# Fitting a minibinder to a DUF86 domain-containing protein

The surface covered by this 72-residue minibinder combined exposed loop with the faces of neighbouring helices. It belonged to a DUF86 domain-containing protein from unclassified Deltaproteobacteria. All structures and changes in binding described here are computational predictions, not experimental observations.

Target sequence: MNKQPEKYFEHMLLAIEEIESYVDGYSHQQFIRDSKTISAVIRQLEIVGEAAGRIPKNIVSDSPVPWEKIIGMRHKLIHDYFGVDVEVVWKTITEGLEPLKKYLRQKLS

Starting binder: MLSREEKIKKAFEFNKLASFWPGYDPKSEDPEEYKSGYEQLAEILGISVEEAKEIFKEGRKMFIEYEKEKNQ

Computed backbone of the complex, before any changes:
């Protein structure tokens, strides 16, 4: 059994679950006005990207999502200007995480 | 065995899923912006990287047209 990939898949799942917990019941308007929650979400997305970067590419070659986008997102969230593009964050957490979560669960089962 | 049309549909879905993540730029003409994407698509489809490049371009074009129709 390969211990390293399962650990990182689990780290990614836990971070996704934290994000879901933070924004449970939020509307778009509630989210974009809540800078504390936005900061917490960004931190969890960084954990997802860091863990994704630790997984050998041959193990995730069957991923339906482009894995390099997951690894590289940290640089796109922070480096684009002095602030954060909250609309991109909102799209990632409301549309991007579910396909990734399904894939991670498949890999751990 | 997938037809070319079925491969292009998978490339469309791949581009759609990529668009949910930061850094996706559908207007970029820089091949390096898409290299990891079409290399991964080659693995998914079991085809050469050269074929995957062409299939990826077709799928991206389809996705761009899809986005235009949604945003009317």
């Amino acid at each position: 059994m390969n211990k390293q990939p399962e650990k990182y898949f689990e780290h990614m799942l836990l971070a996704i679950e934290e994000i879901e917990s933070y924004v449970d019941g939020y509307s778009h308007q509630q989210f974009i006005r809540d800078s504390k929650t936005i900061s917490a979400v960004i931190r969890q997305l960084e954990i997802v990207g860091e863990a994704a970067g630790r997984i050998p590419k041959n193990i995730v070659s069957d991923s339906p999502v482009p894995w390099e986008k997951i690894i590289g997102m940290r640089h796109k969230l922070i480096h684009d200007y002095f602030g954060v593009d909250v609309e991109v964050v909102w799209k990632t957490i409301t549309e991007g995480l579910e396909p990734l979560k399904k894939y991670l669960r498949q890999k751990l089962s | 065995m997938l037809s070319r049309e079925e491969k292009i549909k998978k490339a469309f879905e791949f581009n759609k899923l990529a668009s949910f993540w930061p850094g996706y730029d559908p207007k970029s003409e820089d091949p390096e912006e898409y290299k990891s994407g079409y290399e991964q698509l080659a693995e998914i489809l079991g085809i050469s990287v050269e074929e995957a490049k062409e299939i990826f371009k077709e799928g991206r074009k389809m996705f761009i047209e899809y986005e235009k129709e949604k945003n009317q």

The binder's first helix lay against target Pro64, Pro66 and the helix around Thr92. Its connecting loop reached toward target Met73, and its second helix ran alongside target Ser61 to Glu68. Each candidate was made from, and compared with, the current lead, initially the starting binder.

## F14E and S36G

Binder Phe14, in the first helix, packed against target Pro64 and Pro66, while Ser36, in the second, touched target Glu68. Replacing both gave a much poorer predicted binder. No reliable pose emerged. Exchanging an aromatic ring for a charge beside the prolines may have been costly, as may placing flexible glycine in a helix.

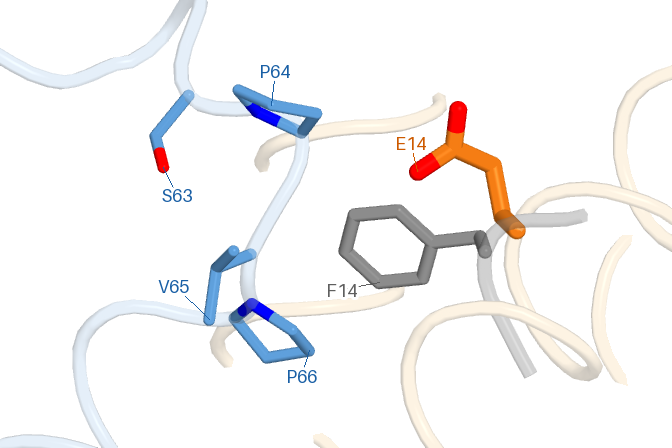
F14E beside target Ser63 to Pro66, with the old side chain gray, the new one orange and the target's residues blue. Dashes in these pictures mark polar contacts in a single prediction; the text counts only contacts that most of the models share.

## I44Q

Ile44, in the binder's second helix, only grazed target Ser61 and Ser63. The glutamine candidate was a better predicted binder and became the current lead. Gln44 hydrogen-bonded to the backbone of both serines and packed against target Asp62, while binder Glu43 gained a hydrogen bond to Ser61. An amide probably suited this exposed backbone because it offered polar partners that isoleucine could not.

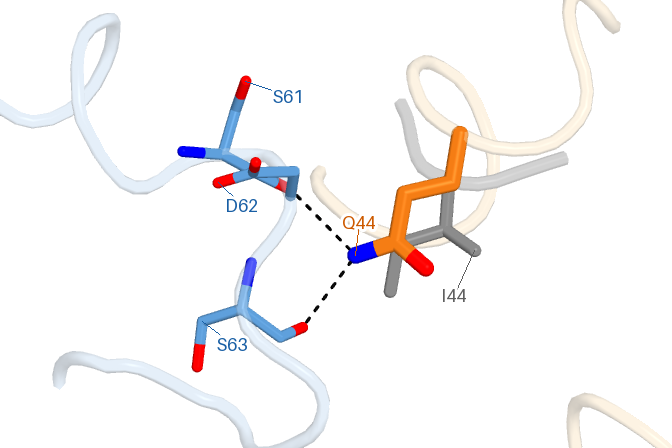
I44Q beside target Ser61, Asp62 and Ser63.

## A18G

Ala18, in the binder's first helix, rested on target Pro66. Removing its methyl group produced a poorer predicted binder. Gly18 scarcely reached target Pro66 or Lys69, and binder Gln40 also lost contact with Pro66. Looser packing around the proline may have mattered in this background.

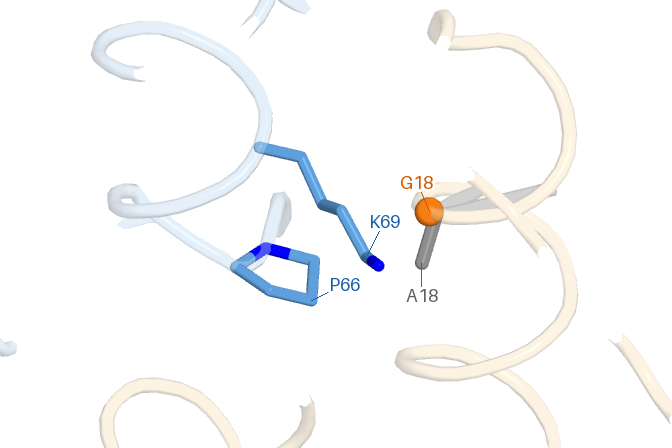
A18G beside target Pro66 and Lys69.

## L17M and G37E

Binder Leu17, in the first helix, contacted target Pro64, Val65 and Pro99; Gly37, in the second, brushed Pro66. Together the replacements made a better predicted binder, and both were carried forward. Met17 retained Pro64 and Pro99, while Glu37 packed on Pro66 and formed a salt bridge with target Lys69, displacing binder Glu33 as its partner. Binder Tyr24 also settled against that lysine. Glutamate's combination of reach and charge was a plausible benefit, though methionine may have contributed.

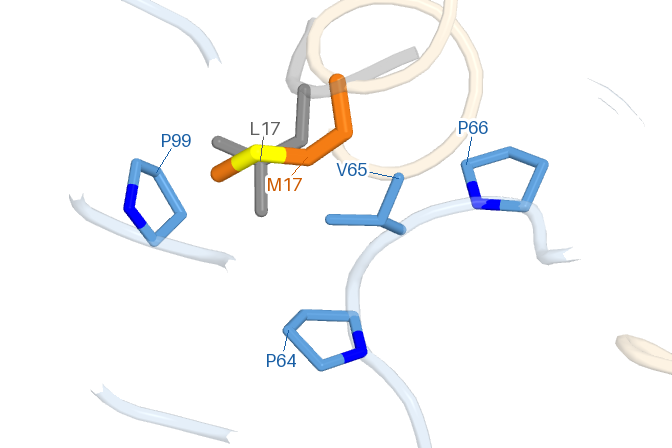
L17M among target Pro64, Val65, Pro66 and Pro99.

## F20L and P22I

At the end of the binder's first helix, Phe20 lay on target Lys91, Glu95 and Gly96. In the adjoining loop, Pro22 touched target Met73, Lys76 and Val88. This candidate was a comparable predicted binder and was not adopted. Ile22 added target Leu77, Val89 and Thr92, including a backbone hydrogen bond to the threonine. Leu20 kept phenylalanine's packing partners but had weaker hydrogen bonding to Thr92, so gains and losses may have cancelled.

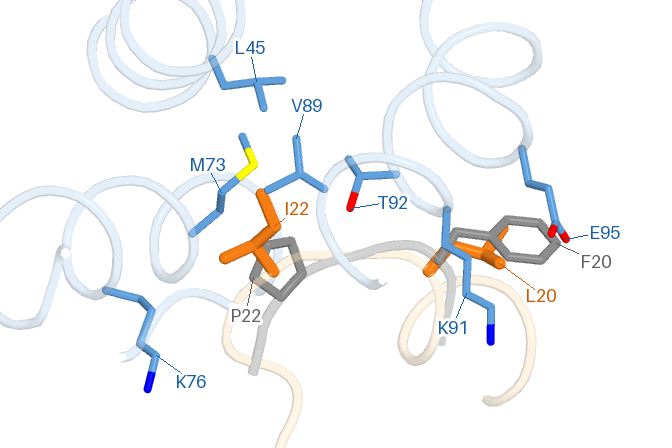
P22I and F20L, with target residues including Met73, Lys76, Val89, Lys91, Thr92 and Glu95.

## Q40S and Q44H

Both glutamines projected from the binder's second helix. Gln40 hydrogen-bonded to the backbone of target Ser63, Val65 and Trp67, and Gln44 to that of Ser61 and Ser63. The double replacement was a far poorer predicted binder. Ser40 made no lasting contact, and His44 merely packed against target Asp62. Polarity alone seemed insufficient: serine was probably too short, and histidine differently shaped, to reproduce the backbone bonds.

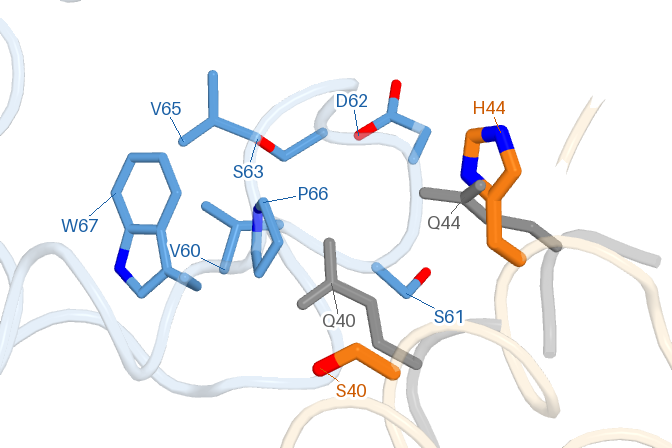
Q40S and Q44H along target Val60 to Trp67.

## A18V and E33Y

Binder Ala18 touched target Pro66, while Glu33, in the second helix, had only marginal contact with Lys69. The resulting candidate was neither a better nor a poorer predicted binder, and the current lead stood. Val18 still touched Pro66, and Tyr33 only skimmed target Lys69 and Lys76. The extra bulk apparently found little new surface to cover.

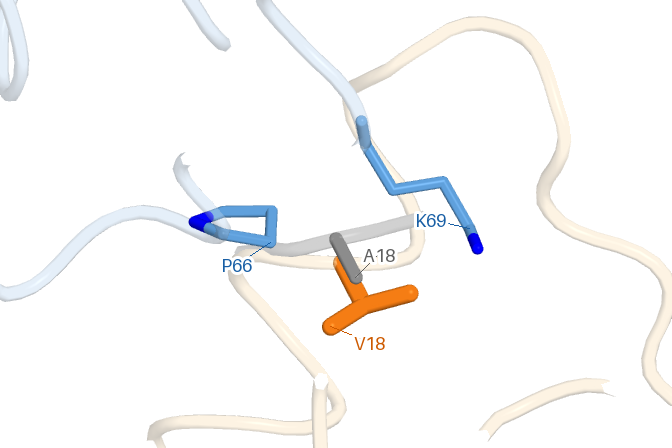
A18V beside target Pro66 and Lys69.

## A18H and Y24F

These replacements altered binder Ala18, against target Pro66, and the loop residue Tyr24, against target Lys69. A much poorer predicted binder resulted. His18 reached both Pro66 and Lys69, but Phe24 had no stable contact. Histidine may have crowded the space around the lysine, or the missing hydroxyl may have unsettled the loop.

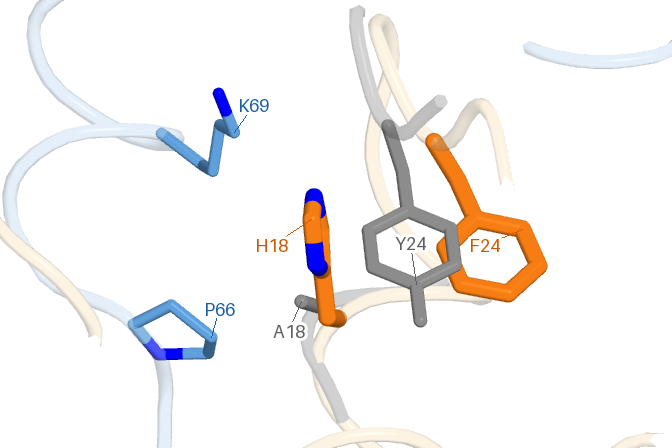
A18H and Y24F near target Pro66 and Lys69.

## E37D and Q44E

Binder Glu37 packed on target Pro66 and paired with Lys69, while Gln44 bonded to the target loop's backbone. Changing both yielded a poorer predicted binder. Asp37, shorter by a methylene group, lost the salt bridge. Glu44 lost the backbone bonds and remained against target Asp62. Glutamate lacks glutamine's side-chain hydrogen-bond donor, and the neighbouring negative charge may also have repelled it.

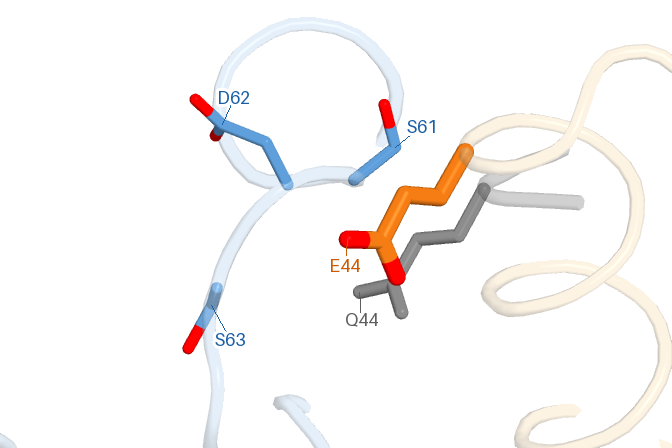
Q44E beside target Ser61, Asp62 and Ser63.

## F14Y and E33Y

Binder Phe14 spanned target Pro64 and Pro66, whereas Glu33 hardly touched Lys69. With tyrosine at both positions, the candidate was a far poorer predicted binder. Tyr33 packed on Lys69, but Tyr14 kept only Pro66. Because E33Y had been tolerated alongside A18V, suspicion fell on the added hydroxyl at position 14, although the modest contact changes did not explain so large a decline.

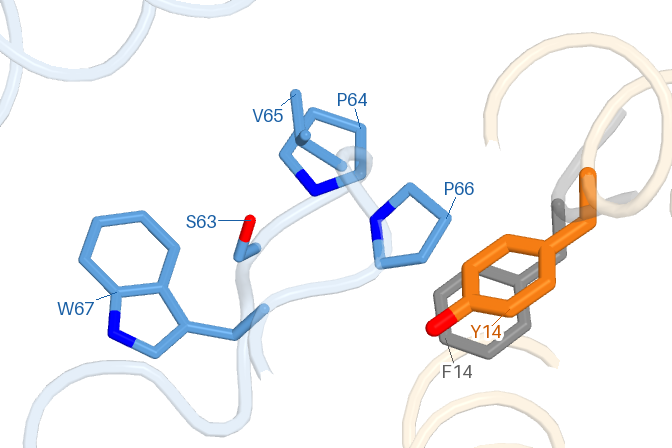
F14Y beside target Ser63 to Trp67.

## P22Y and E37L

Binder Pro22 lay against target Met73, Lys76 and Val88, and Glu37 supplied the salt bridge to Lys69. Their replacement gave a much poorer predicted binder. Its position on the target could not be assigned with confidence. Leucine could not pair with the lysine, and tyrosine may have been too bulky for the loop's site.

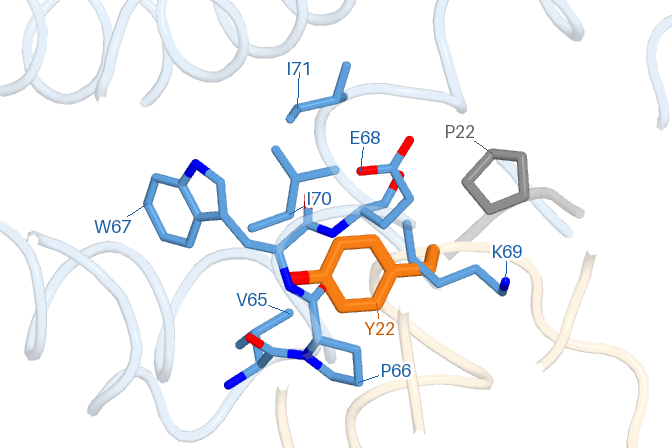
P22Y, with the variant laid onto the earlier design's pose, and target Val65 to Ile71.

## F20E and Y24F

Binder Phe20 covered target Lys91, Glu95 and Gly96, and Tyr24 leaned on Lys69. This pair made a poorer predicted binder. Glu20 gave up Lys91 and Gly96 and brought its negative charge close to target Glu95, while Phe24 barely reached Lys69. Lost packing and charge repulsion were both plausible causes.

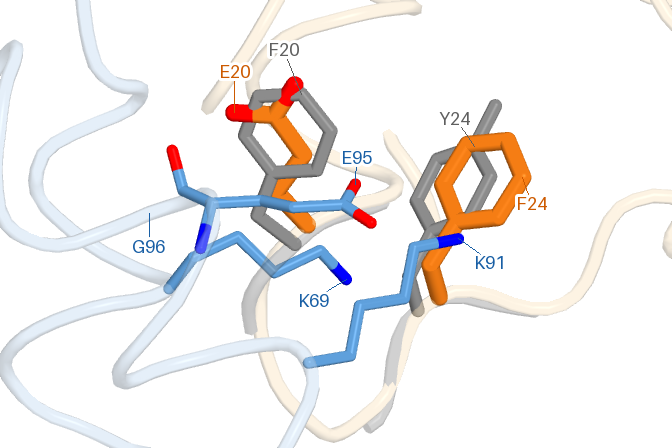
F20E and Y24F with target Lys69, Lys91, Glu95 and Gly96.

## Y24D

Binder Tyr24, which packed on target Lys69, was next replaced on its own. The aspartate candidate was a poorer predicted binder. Asp24 kept the contact and added a salt bridge, but binder Phe20 lost its backbone-to-backbone hydrogen bond with target Thr92. Since Lys69 already had Glu37 as a partner, another acid may have offered too little to offset a disturbed loop.

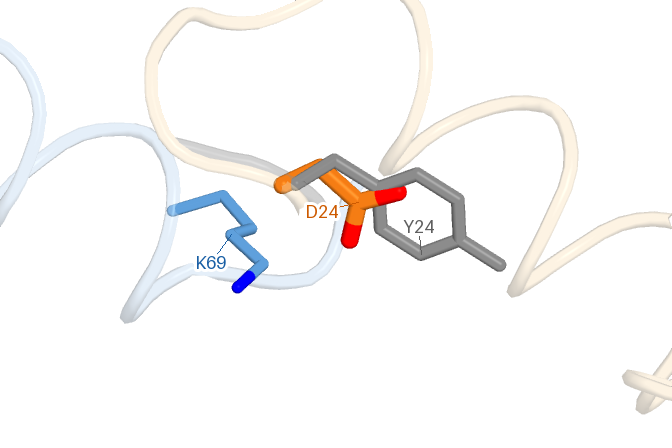
Y24D beside target Lys69.

## A18G with Met17 and Glu37 present

Binder Ala18 still rested on target Pro66 when glycine was tried again. This time the candidate was an equivalent predicted binder, and alanine was retained. Gly18 only grazed Pro66, and binder Tyr24 lost its contact with target Lys69. Glu37, which now also packed on Pro66, may have made the methyl group dispensable.

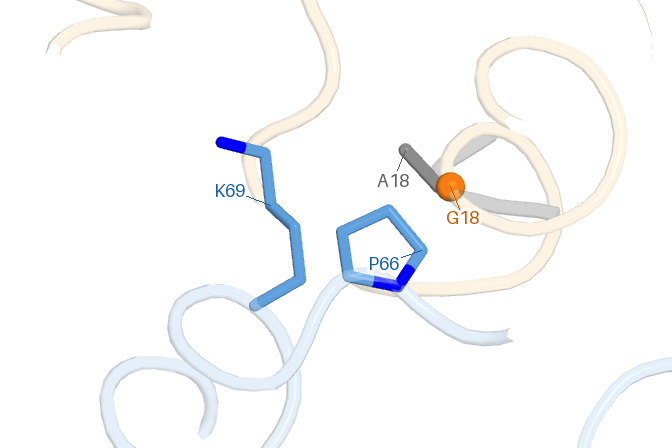
A18G beside target Pro66 and Lys69.

## M17I and Q40S

Binder Met17 touched target Pro64 and Pro99, and Gln40 bonded to the backbone of Ser63, Val65 and Trp67. The candidate was a far poorer predicted binder. Ile17 kept both prolines and added Val65, whereas Ser40 bonded only to the backbone of target Ser61. Both candidates carrying Q40S had thus fallen sharply, implicating the lost glutamine bonds without isolating their effect.

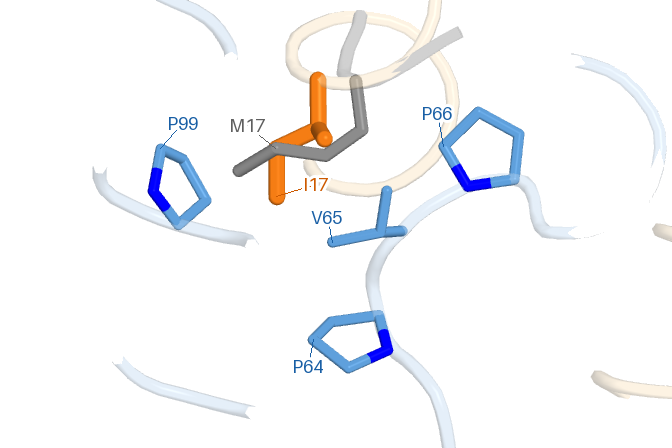
M17I among target Pro64, Val65, Pro66 and Pro99.

## F20T and W21V

Binder Phe20 lay across target Lys91, Glu95 and Gly96. Beside it, the loop residue Trp21 nestled among target Val65, Ile70, Met73, Thr92, Gly96, Leu97 and Leu100. Shrinking both produced a poorer predicted binder. Thr20 lost Lys91, and Val21 touched only Lys69 and Met73. Valine probably left much of the hydrophobic pocket unfilled.

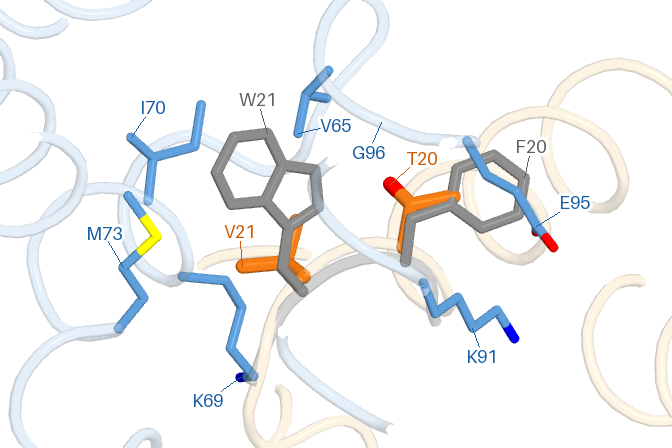
F20T and W21V, with target residues including Val65, Ile70, Met73, Lys91, Glu95 and Gly96.

## P22M and Q44E

Binder Pro22 contacted target Met73, Lys76 and Val88, while Gln44 bonded to the backbone of Ser61 and Ser63. Replacing them led to a much poorer predicted binder. Met22 extended to target Leu77 and Val89, but Glu44 again lost the backbone bonds. Broader hydrophobic contact evidently did not compensate, and methionine's flexibility may have carried its own cost.

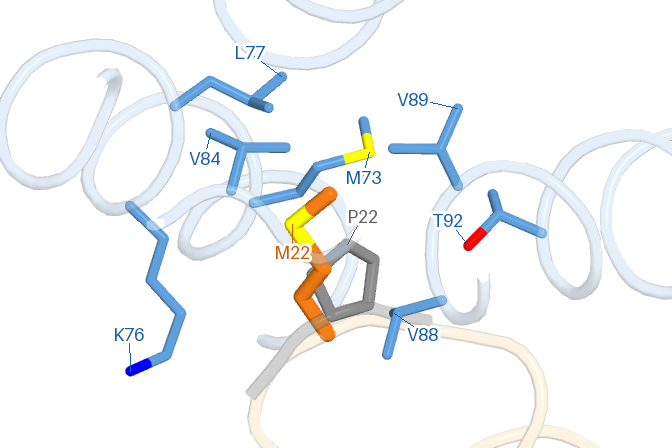
P22M among target Met73, Lys76, Leu77, Val84, Val88, Val89 and Thr92.

## A18G and P22I

Binder Ala18 sat on target Pro66, and Pro22 against Met73, Lys76 and Val88. This combination was a better predicted binder and became the current lead. Gly18 made little contact, but Ile22 added target Leu77, Val84 and Val89 and a backbone hydrogen bond to Thr92. Unlike proline, isoleucine has a backbone NH to donate. Since A18G alone had been neutral in this background, isoleucine was the likelier source of the gain, although the two may have cooperated.

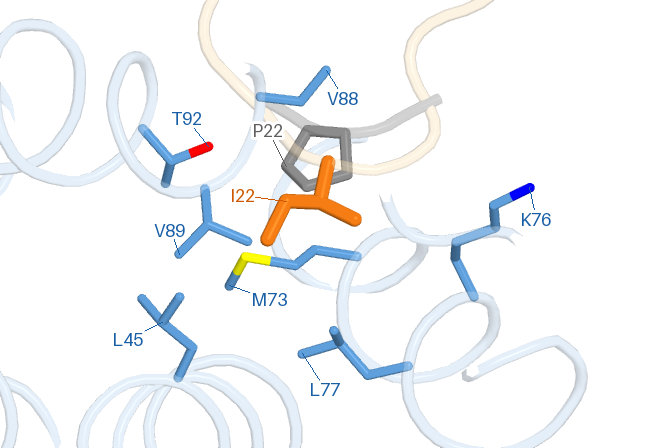
P22I, with target residues including Met73, Lys76, Leu77, Val88, Val89 and Thr92.

## The resulting design

The last candidate was the best overall, carrying L17M, A18G, P22I, G37E and I44Q. It was a far better predicted binder than the starting design, and its interface was modelled with confidence.

Final binder: MLSREEKIKKAFEFNKMGSFWIGYDPKSEDPEEYKSEYEQLAEQLGISVEEAKEIFKEGRKMFIEYEKEKNQ

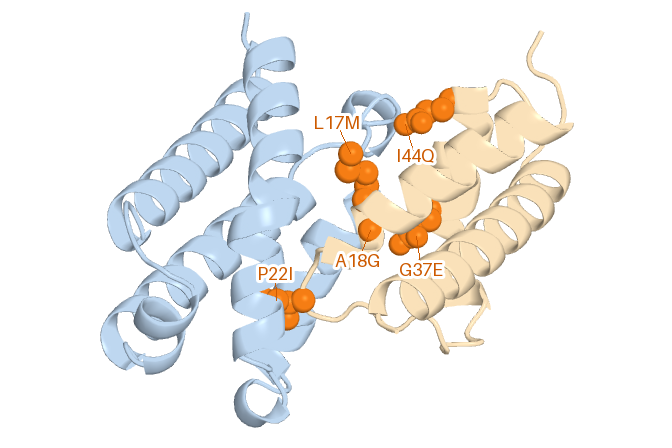
The final complex, with the target pale blue, the binder pale orange and side chains that differ from the start as orange spheres.

## What the target asked of a binder

The predictions favored hydrophobic packing on the target's helices: a large aromatic at binder position 21 for the pocket around Ile70 and Leu100, isoleucine at 22 against Leu77 and Val88, and phenylalanine at 20 over Gly96. Along the target's loop, they favored phenylalanine at 14 and methionine at 17 against the prolines, with glutamines at 40 and 44 to bond to exposed backbone. Target Lys69 was best served by glutamate at 37 and tyrosine at 24, with a small residue at 18.

They disfavored acids at binder positions 20, 24 and 44, shorter side chains at 21, 37 and 40, histidine at 18 or 44, and tyrosine at 14 or 22. Most of these preferences came from paired replacements and remained inferences. The clearest single gain in predicted binding came from giving the target's exposed backbone an amide long enough to reach it.